Mutating a minibinder against Bifidobacterium alpha-galactosidase

The target is alpha-galactosidase from Bifidobacterium, possibly a single domain of it: MIRVDGYAQEEMDDETAVFTLTAGILGRLYLSGFINRMGERRLTLVRDAVALHRRVLDEQGHLMPWWPDDLPDFNGPWLAYGLRHNHAIAEAVYPDVAALMDGNEHVEYLAVWRRGGVDSMYLQLGHGAHVRQVFPDPGQPGHAPGARPWTVEHVDPDTVRLTVSDSERPSARIFAVSYDVR

The starting binder is: GRRRRRRRLREAIEILADILDPRRDFTVEVFELDVDDDSGKYTIYMQYDYRVYVIYVYIDGDDVHAHIFL

Predicted complex (target, then binder):
Amino acid sequence: MIRVDGYAQEEMDDETAVFTLTAGILGRLYLSGFINRMGERRLTLVRDAVALHRRVLDEQGHLMPWWPDDLPDFNGPWLAYGLRHNHAIAEAVYPDVAALMDGNEHVEYLAVWRRGGVDSMYLQLGHGAHVRQVFPDPGQPGHAPGARPWTVEHVDPDTVRLTVSDSERPSARIFAVSYDVR
Amino acid sequence: GRRRRRRRLREAIEILADILDPRRDFTVEVFELDVDDDSGKYTIYMQYDYRVYVIYVYIDGDDVHAHIFL
């Protein structure tokens, strides 16, 4: 359950709101709260989450769950969960998807949560990955000013390092992942 | 009263439509509304882009609480 009230009993800060919304965007997004008490900034962030969720739903038939950690620890300080294309299955089952994938516009998604521990996570994404944060959108810094963008670094051709912007609190972000088309 | 609750309900529908279609890409339409004015509980059926959303709303005074499954 994701609470969206900006003023019920205690105002939810931007990091908590983003953390909560991120839990639903790549899956089932459930909103619950006093909808008439949200300030404009919080409402704008909720609209961003719904818009991204809708984009994911529009592509859901072509995306499969993906755990970039080979052995995920749901009780651990870091969790990553993504949605990616499986080109071999897509071509065999959905021929129209294969035609769309030839167009090179497909974006895969990765949600990452940190509750504690070290401030960086390494992800093996393979050669040619382009990774950018999409929620909160760094191009719209006023939508969640209390949730600054994470740092994305390519530490070798196959590996990306994500570093949180505030190690003193739990946080989460969603990234778009795309690959060079040949 | 009933008039005040119906005004709150109309305001809630506008907020919900804004949340569901922030870019105004499609028309958001309420096609069914189940009303229980005695309890202040309403069920709103909204359509957007061939998707049907069932929204449960509870209105108590000035408070409008909603549950949306997306």
């Amino acid at each position: 359950m994701i609470r969206v009230d900006g003023y019920a009993q205690e105002e939810m800060d931007d990091e908590t709101a983003v953390f909560t919304l991120t839990a639903g965007i790549l899956g089932r997004l459930y909103l619950s709260g006093f909808i008439n008490r949200m300030g404009e900034r919080r409402l704008t962030l909720v609209r961003d989450a719904v818009a991204l969720h809708r984009r994911v739903l529009d592509e859901q038939g072509h995306l499969m769950p993906w755990w970039p950690d080979d052995l995920p620890d749901f009780n651990g300080p870091w969790l990553a969960y993504g949605l990616r294309h499986n080109h071999a299955i897509a071509e065999a089952v959905y021929p129209d998807v294969a035609a769309l994938m030839d167009g090179n516009e497909h974006v895969e998604y990765l949600a990452v949560w940190r509750r504690g521990g070290v401030d960086s996570m390494y992800l093996q994404l393979g050669h040619g990955a382009h990774v950018r944060q999409v929620f909160p959108d760094p191009g719209q810094p006023g939508h969640a000013p209390g949730a600054r963008p994470w740092t994305v670094e390519h530490v070798d051709p196959d590996t990306v390092r994500l570093t949180v912007s505030d190690s003193e609190r739990p946080s989460a972000r969603i990234f778009a992942v795309s690959y060079d088309v040949r | 009263g009933r008039r005040r609750r119906r005004r709150r309900l109309r305001e809630a529908i506008e907020i919900l439509a804004d949340i569901l279609d922030p870019r105004r890409d499609f028309t958001v339409e309420v096609f069914e509304l189940d009303v229980d004015d005695d309890s202040g509980k309403y069920t709103i059926y909204m359509q957007y882009d061939y998707r049907v959303y069932v929204i449960y709303v509870y209105i108590d005074g000035d408070d409008v609480h909603a549950h949306i499954f997306l």

All structures here are computed, and each statement about binding is a prediction drawn from them, not a measurement.

Round one puts methionine in place of Ala12, a residue in the binder's first helix that only grazes target Ile35. The result is expected to be a much weaker binder, so the starting design remains the running best. The mutant cannot be placed on the target with confidence. Possibly the longer side chain has no room here.

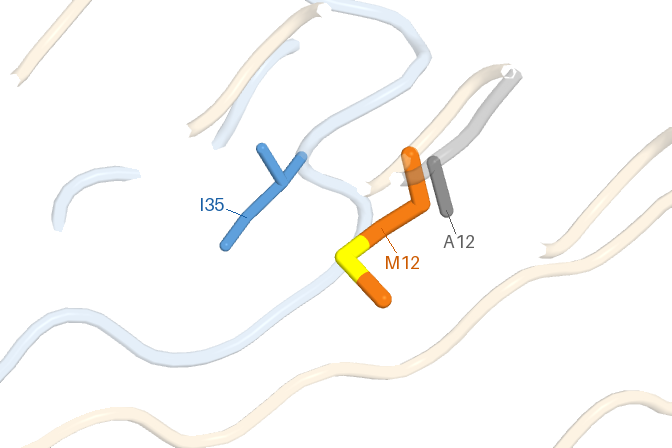
Methionine in place of Ala12 near target Ile35, with the old side chain gray, the new one orange and target residues blue. Throughout, dashed lines are the polar contacts of just the one model drawn; a bond that most other predictions lack is treated as absent in the text.

Round two tries arginine in place of Asp18, a helix residue that forms a salt bridge with target Arg47. This design is predicted to bind more tightly and becomes the running best. Arg18 pairs with target Glu40 and lies against target Leu43. Its length probably lets it combine a charge pair with nonpolar contact, outweighing a like charge near target Arg47 and a lost hydrogen bond between binder Leu70 and target His53.

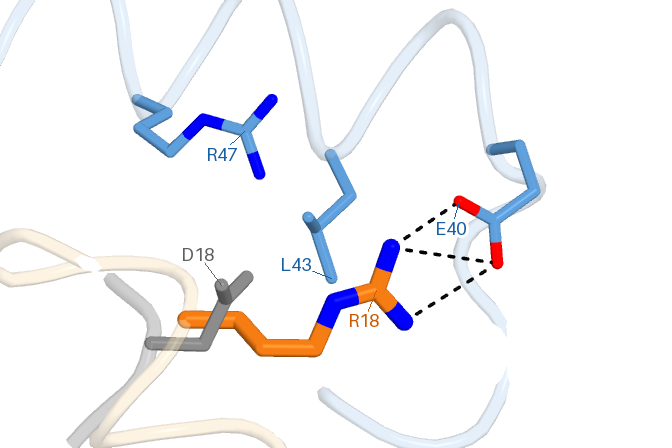
Arginine in place of Asp18, with target Glu40, Leu43 and Arg47.

In round three, tryptophan goes in place of Ile15, which rests on target Ile35 and Asn36 from the same helix. Much weaker binding is predicted, and Ile15 stays. The tryptophan keeps target Ile35 and reaches Met38 and Leu43, but loses Asn36. Its bulky ring may keep the helix from settling against the target.

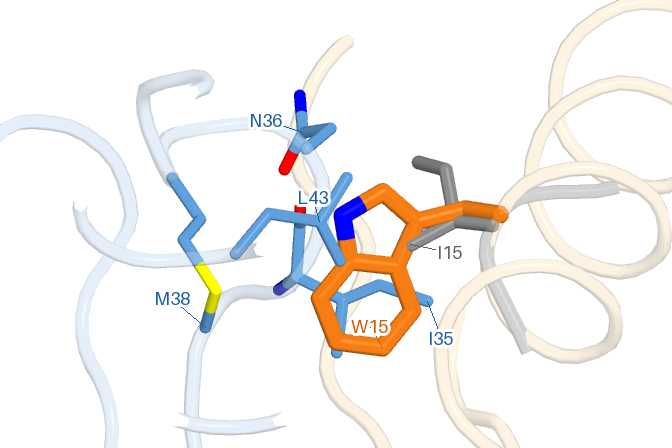
Tryptophan in place of Ile15, with target Ile35, Asn36, Met38 and Leu43.

Round four places glycine in place of Arg24, a loop residue with no lasting target contact. The mutant is expected to be a stronger binder and takes over as the running best. Gly24 makes no lasting contact either, but binder Pro22 now meets target Val50. The benefit is presumably indirect, perhaps from a more flexible loop or less positive charge near the target's arginines.

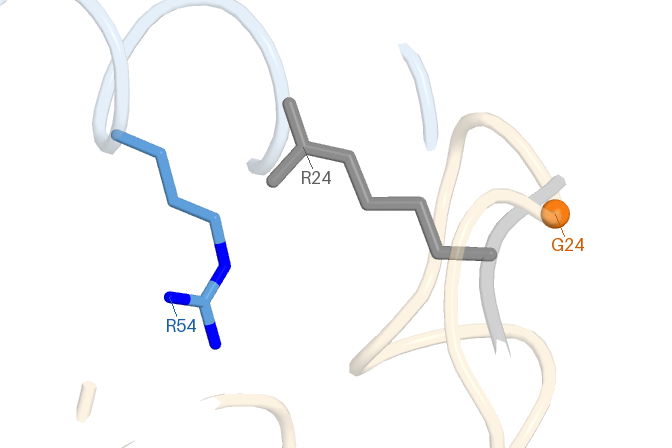
Glycine in place of Arg24, with target Arg54.

Round five tests phenylalanine in place of His65. From the binder's fourth strand, the histidine hydrogen-bonds to target Ser32 and touches Gly33 and Phe34. Predicted binding is about the same, and the running best is unchanged. Phenylalanine gives up the hydrogen bond but contacts the same residues plus target Arg3, so added surface may offset the loss.

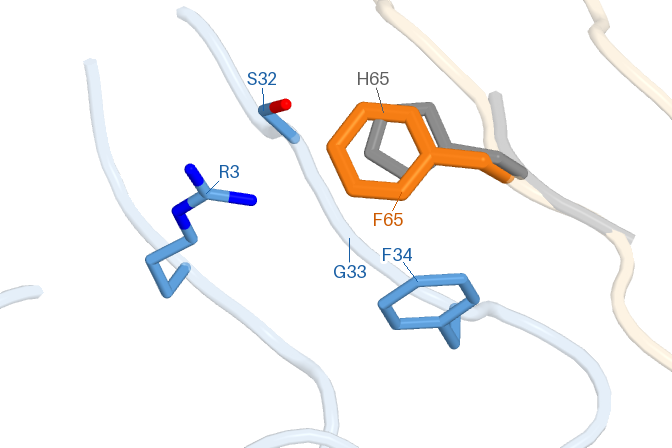
Phenylalanine in place of His65, with target Arg3, Ser32, Gly33 and Phe34.

Round six has valine in place of Ile68, further along that strand, where both backbone and side chain engage target Leu31. No real change in binding is expected, and Ile68 is kept. Valine preserves the backbone hydrogen bonding, although its side chain falls short of target Leu31 and binder Leu70 loses target Val50. The backbone pairing seems to matter more than these nonpolar contacts.

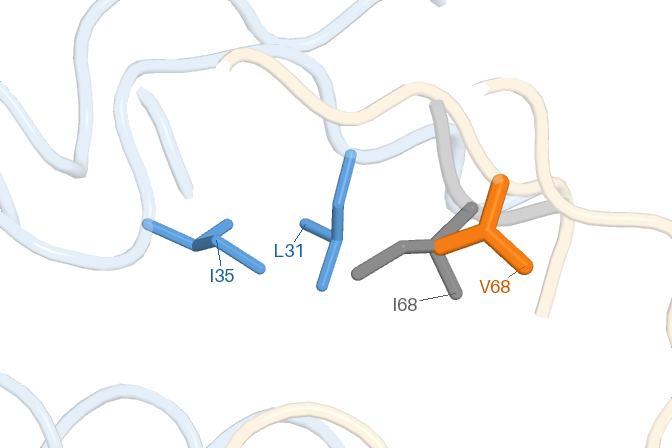
Valine in place of Ile68, with target Leu31 and Ile35.

Round seven returns to the helix with leucine in place of Ile19, which sits against target Leu43 and Val46. The design is predicted to bind more weakly and is set aside. Leucine touches the same residues, while elsewhere binder Pro22 loses target Val50 and binder Asp49 gains a salt bridge with target Arg54. These shifts do not clearly explain the result, but the site may favor isoleucine's particular shape.

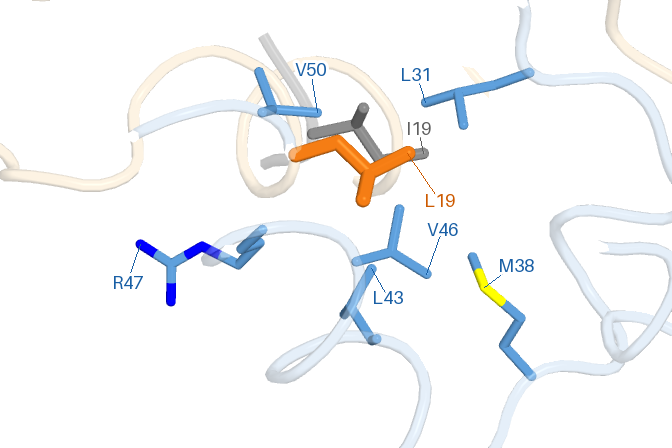
Leucine in place of Ile19, with target residues including Leu43, Val46 and Val50.

Round eight brings tryptophan in place of Asp63, a fourth-strand residue that touches target Phe34 and forms a salt bridge with target Arg37. The prediction is essentially unchanged, so Asp63 remains. The tryptophan lies against both target residues, and its broad ring plausibly compensates for the missing charge pair.

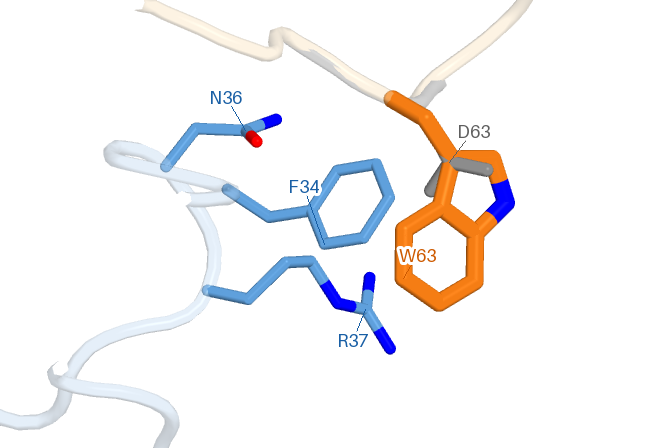
Tryptophan in place of Asp63, with target Phe34, Asn36 and Arg37.

Round nine uses phenylalanine in place of Tyr48, which leans on target Arg54 from the binder's second strand. A weaker binder is expected, and the running best stands. Phe48 has no lasting target contact. The two side chains differ only by a hydroxyl, so that group probably helps hold the ring by the arginine.

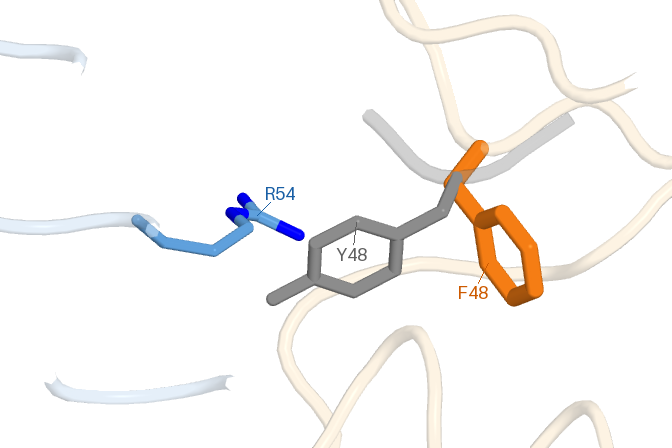
Phenylalanine in place of Tyr48, with target Arg54.

Round ten puts phenylalanine in place of Ile19, the helix residue lying on target Leu43 and Val46. This mutant is predicted to bind much more weakly and is dropped. Its modelled position on the target is too uncertain to yield contacts. Together with the leucine result, this suggests a snug site that tolerates different branching poorly and a large ring even less.

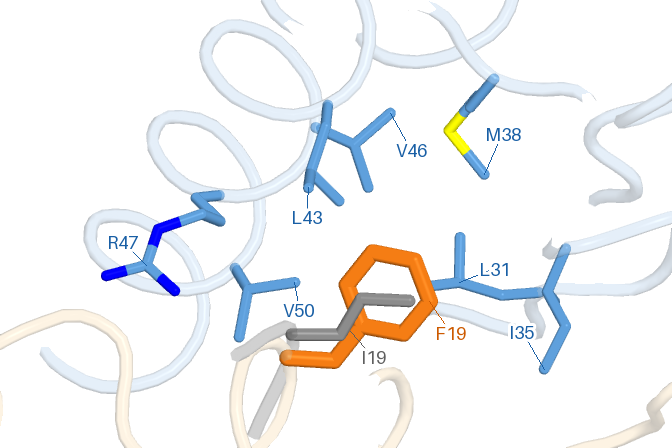
Phenylalanine in place of Ile19, with target residues including Met38, Leu43 and Val46.

Round eleven tries tyrosine in place of Ile15, next to target Ile35 and Asn36. It is expected to be a much weaker binder, leaving Ile15 in the running best. Tyrosine hydrogen-bonds to the target backbone at Ile35 and Met38 and reaches Leu43, but like tryptophan it loses Asn36. Both rings probably crowd this spot, a cost that extra contacts do not repay.

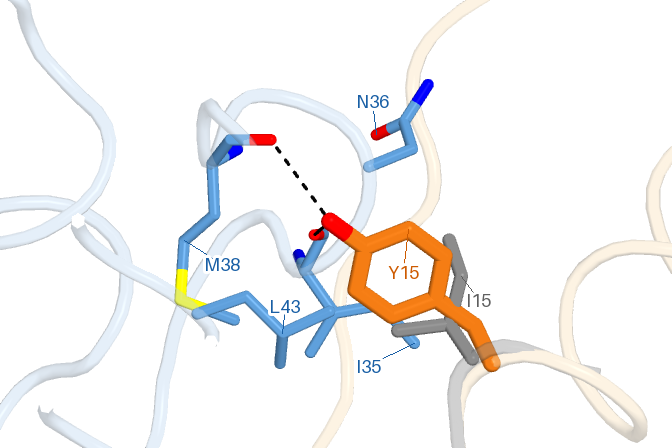
Tyrosine in place of Ile15, with target Ile35, Asn36, Met38 and Leu43.

Round twelve has glycine in place of Asp21, a loop residue linked to target Arg47 by a hydrogen bond involving the backbone. Binding is predicted to stay roughly level, and Asp21 is retained. Glycine only brushes target Arg47 and Arg54, and binder Arg18 and Pro22 also lose hydrogen bonds to target Arg47. Those bonds apparently contribute little overall.

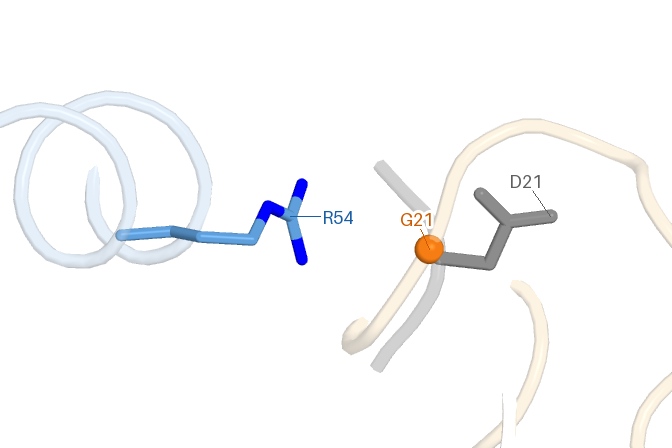
Glycine in place of Asp21, with target Arg54.

In round thirteen, leucine goes in place of His67, a fourth-strand residue that hydrogen-bonds to target Tyr30 and Ser32 and rests on the tyrosine. The prediction is for weaker binding, so the histidine stays. Leucine touches both residues, but its side chain cannot hydrogen-bond, which is the likely cost.

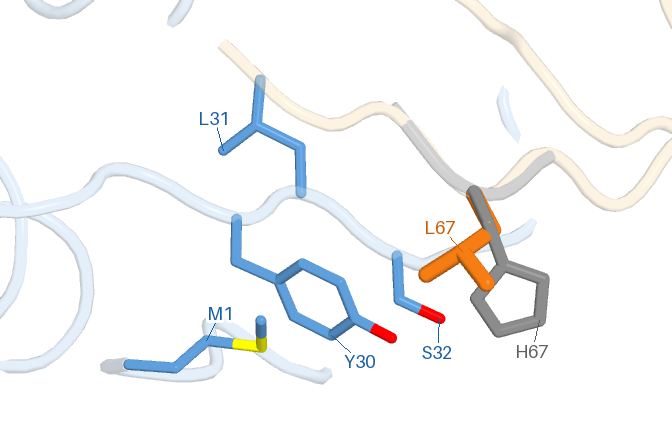
Leucine in place of His67, with target Met1, Tyr30, Leu31 and Ser32.

Round fourteen tests alanine in place of Pro22. This loop residue touches target Arg47, Val50 and Ala51 and has a backbone hydrogen bond with the arginine. The mutant is predicted to bind more tightly and becomes the running best. Ala22 has no lasting target contact, but binder Ile19 now reaches target Met38 and binder Asp21 settles against target Arg47. Removing the rigid proline may let the end of the helix seat better.

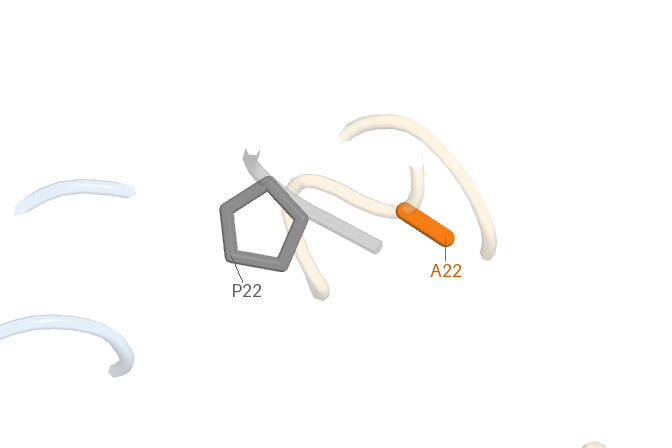
Alanine in place of Pro22, with the old binder laid onto the new pose and no target residue close enough to draw.

Round fifteen puts valine in place of Phe31, a first-strand residue with no lasting target contact. The design is expected to be a weaker binder, and Phe31 is kept. Valine also stays clear of the target, yet contacts rearrange around target Arg47, binder Ile19 loses target Met38, and binder Arg51 loses its salt bridge with target Asp58. The larger ring may support the binder's own fold.

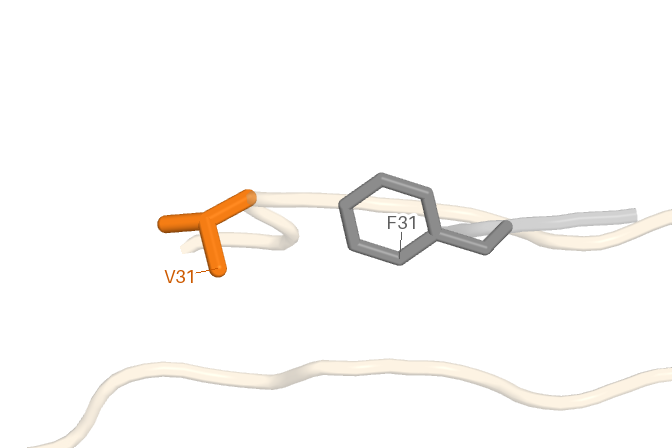
Valine in place of Phe31, with the old binder laid onto the new pose and no target residue close enough to draw.

The best design overall comes from round fourteen and carries Arg18, Gly24 and Ala22. Its interface is modelled with confidence, and it is predicted to bind much more tightly than the start.

Its sequence is: GRRRRRRRLREAIEILARILDARGDFTVEVFELDVDDDSGKYTIYMQYDYRVYVIYVYIDGDDVHAHIFL

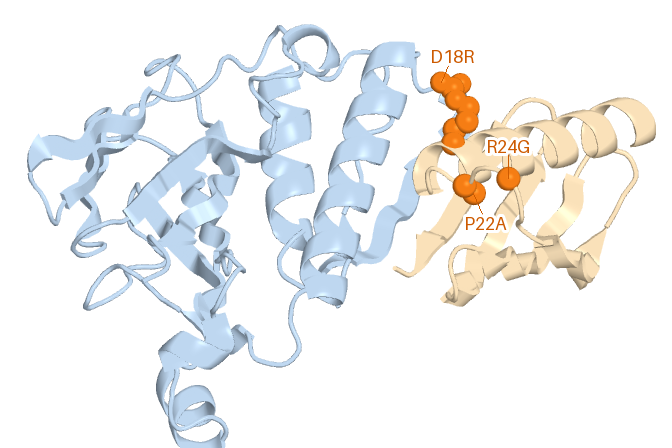
The final complex, with the target pale blue, the binder pale orange and side chains that differ from the start as orange spheres.

For this target, the predictions favor a binder strand whose backbone pairs with target Leu29, Leu31, Gly33 and Ile35, here through binder Leu70, Ile68, Ala66 and Val64. Along it, position 67 favors a hydrogen-bonding side chain such as histidine, facing target Tyr30 and Ser32. Positions 63, 65 and 68 accept the substitutes tried with no predicted gain.

Beside the strand, the predictions favor a helix that covers the nonpolar patch of target Ile35, Met38, Leu43 and Val46. It does best with small alanine at 12, isoleucine at 15 and 19, and arginine at 18 to reach target Glu40. In the following loop, alanine at 22 and glycine at 24 are preferred, although neither holds the target directly. Binder Tyr53 and Arg51 add polar links to target Arg54 and Asp58, respectively.

The changes to avoid, by these predictions, are methionine at 12, aromatic rings at 15 or 19, leucine at 19 or 67, removing the hydroxyl of Tyr48 and shrinking Phe31.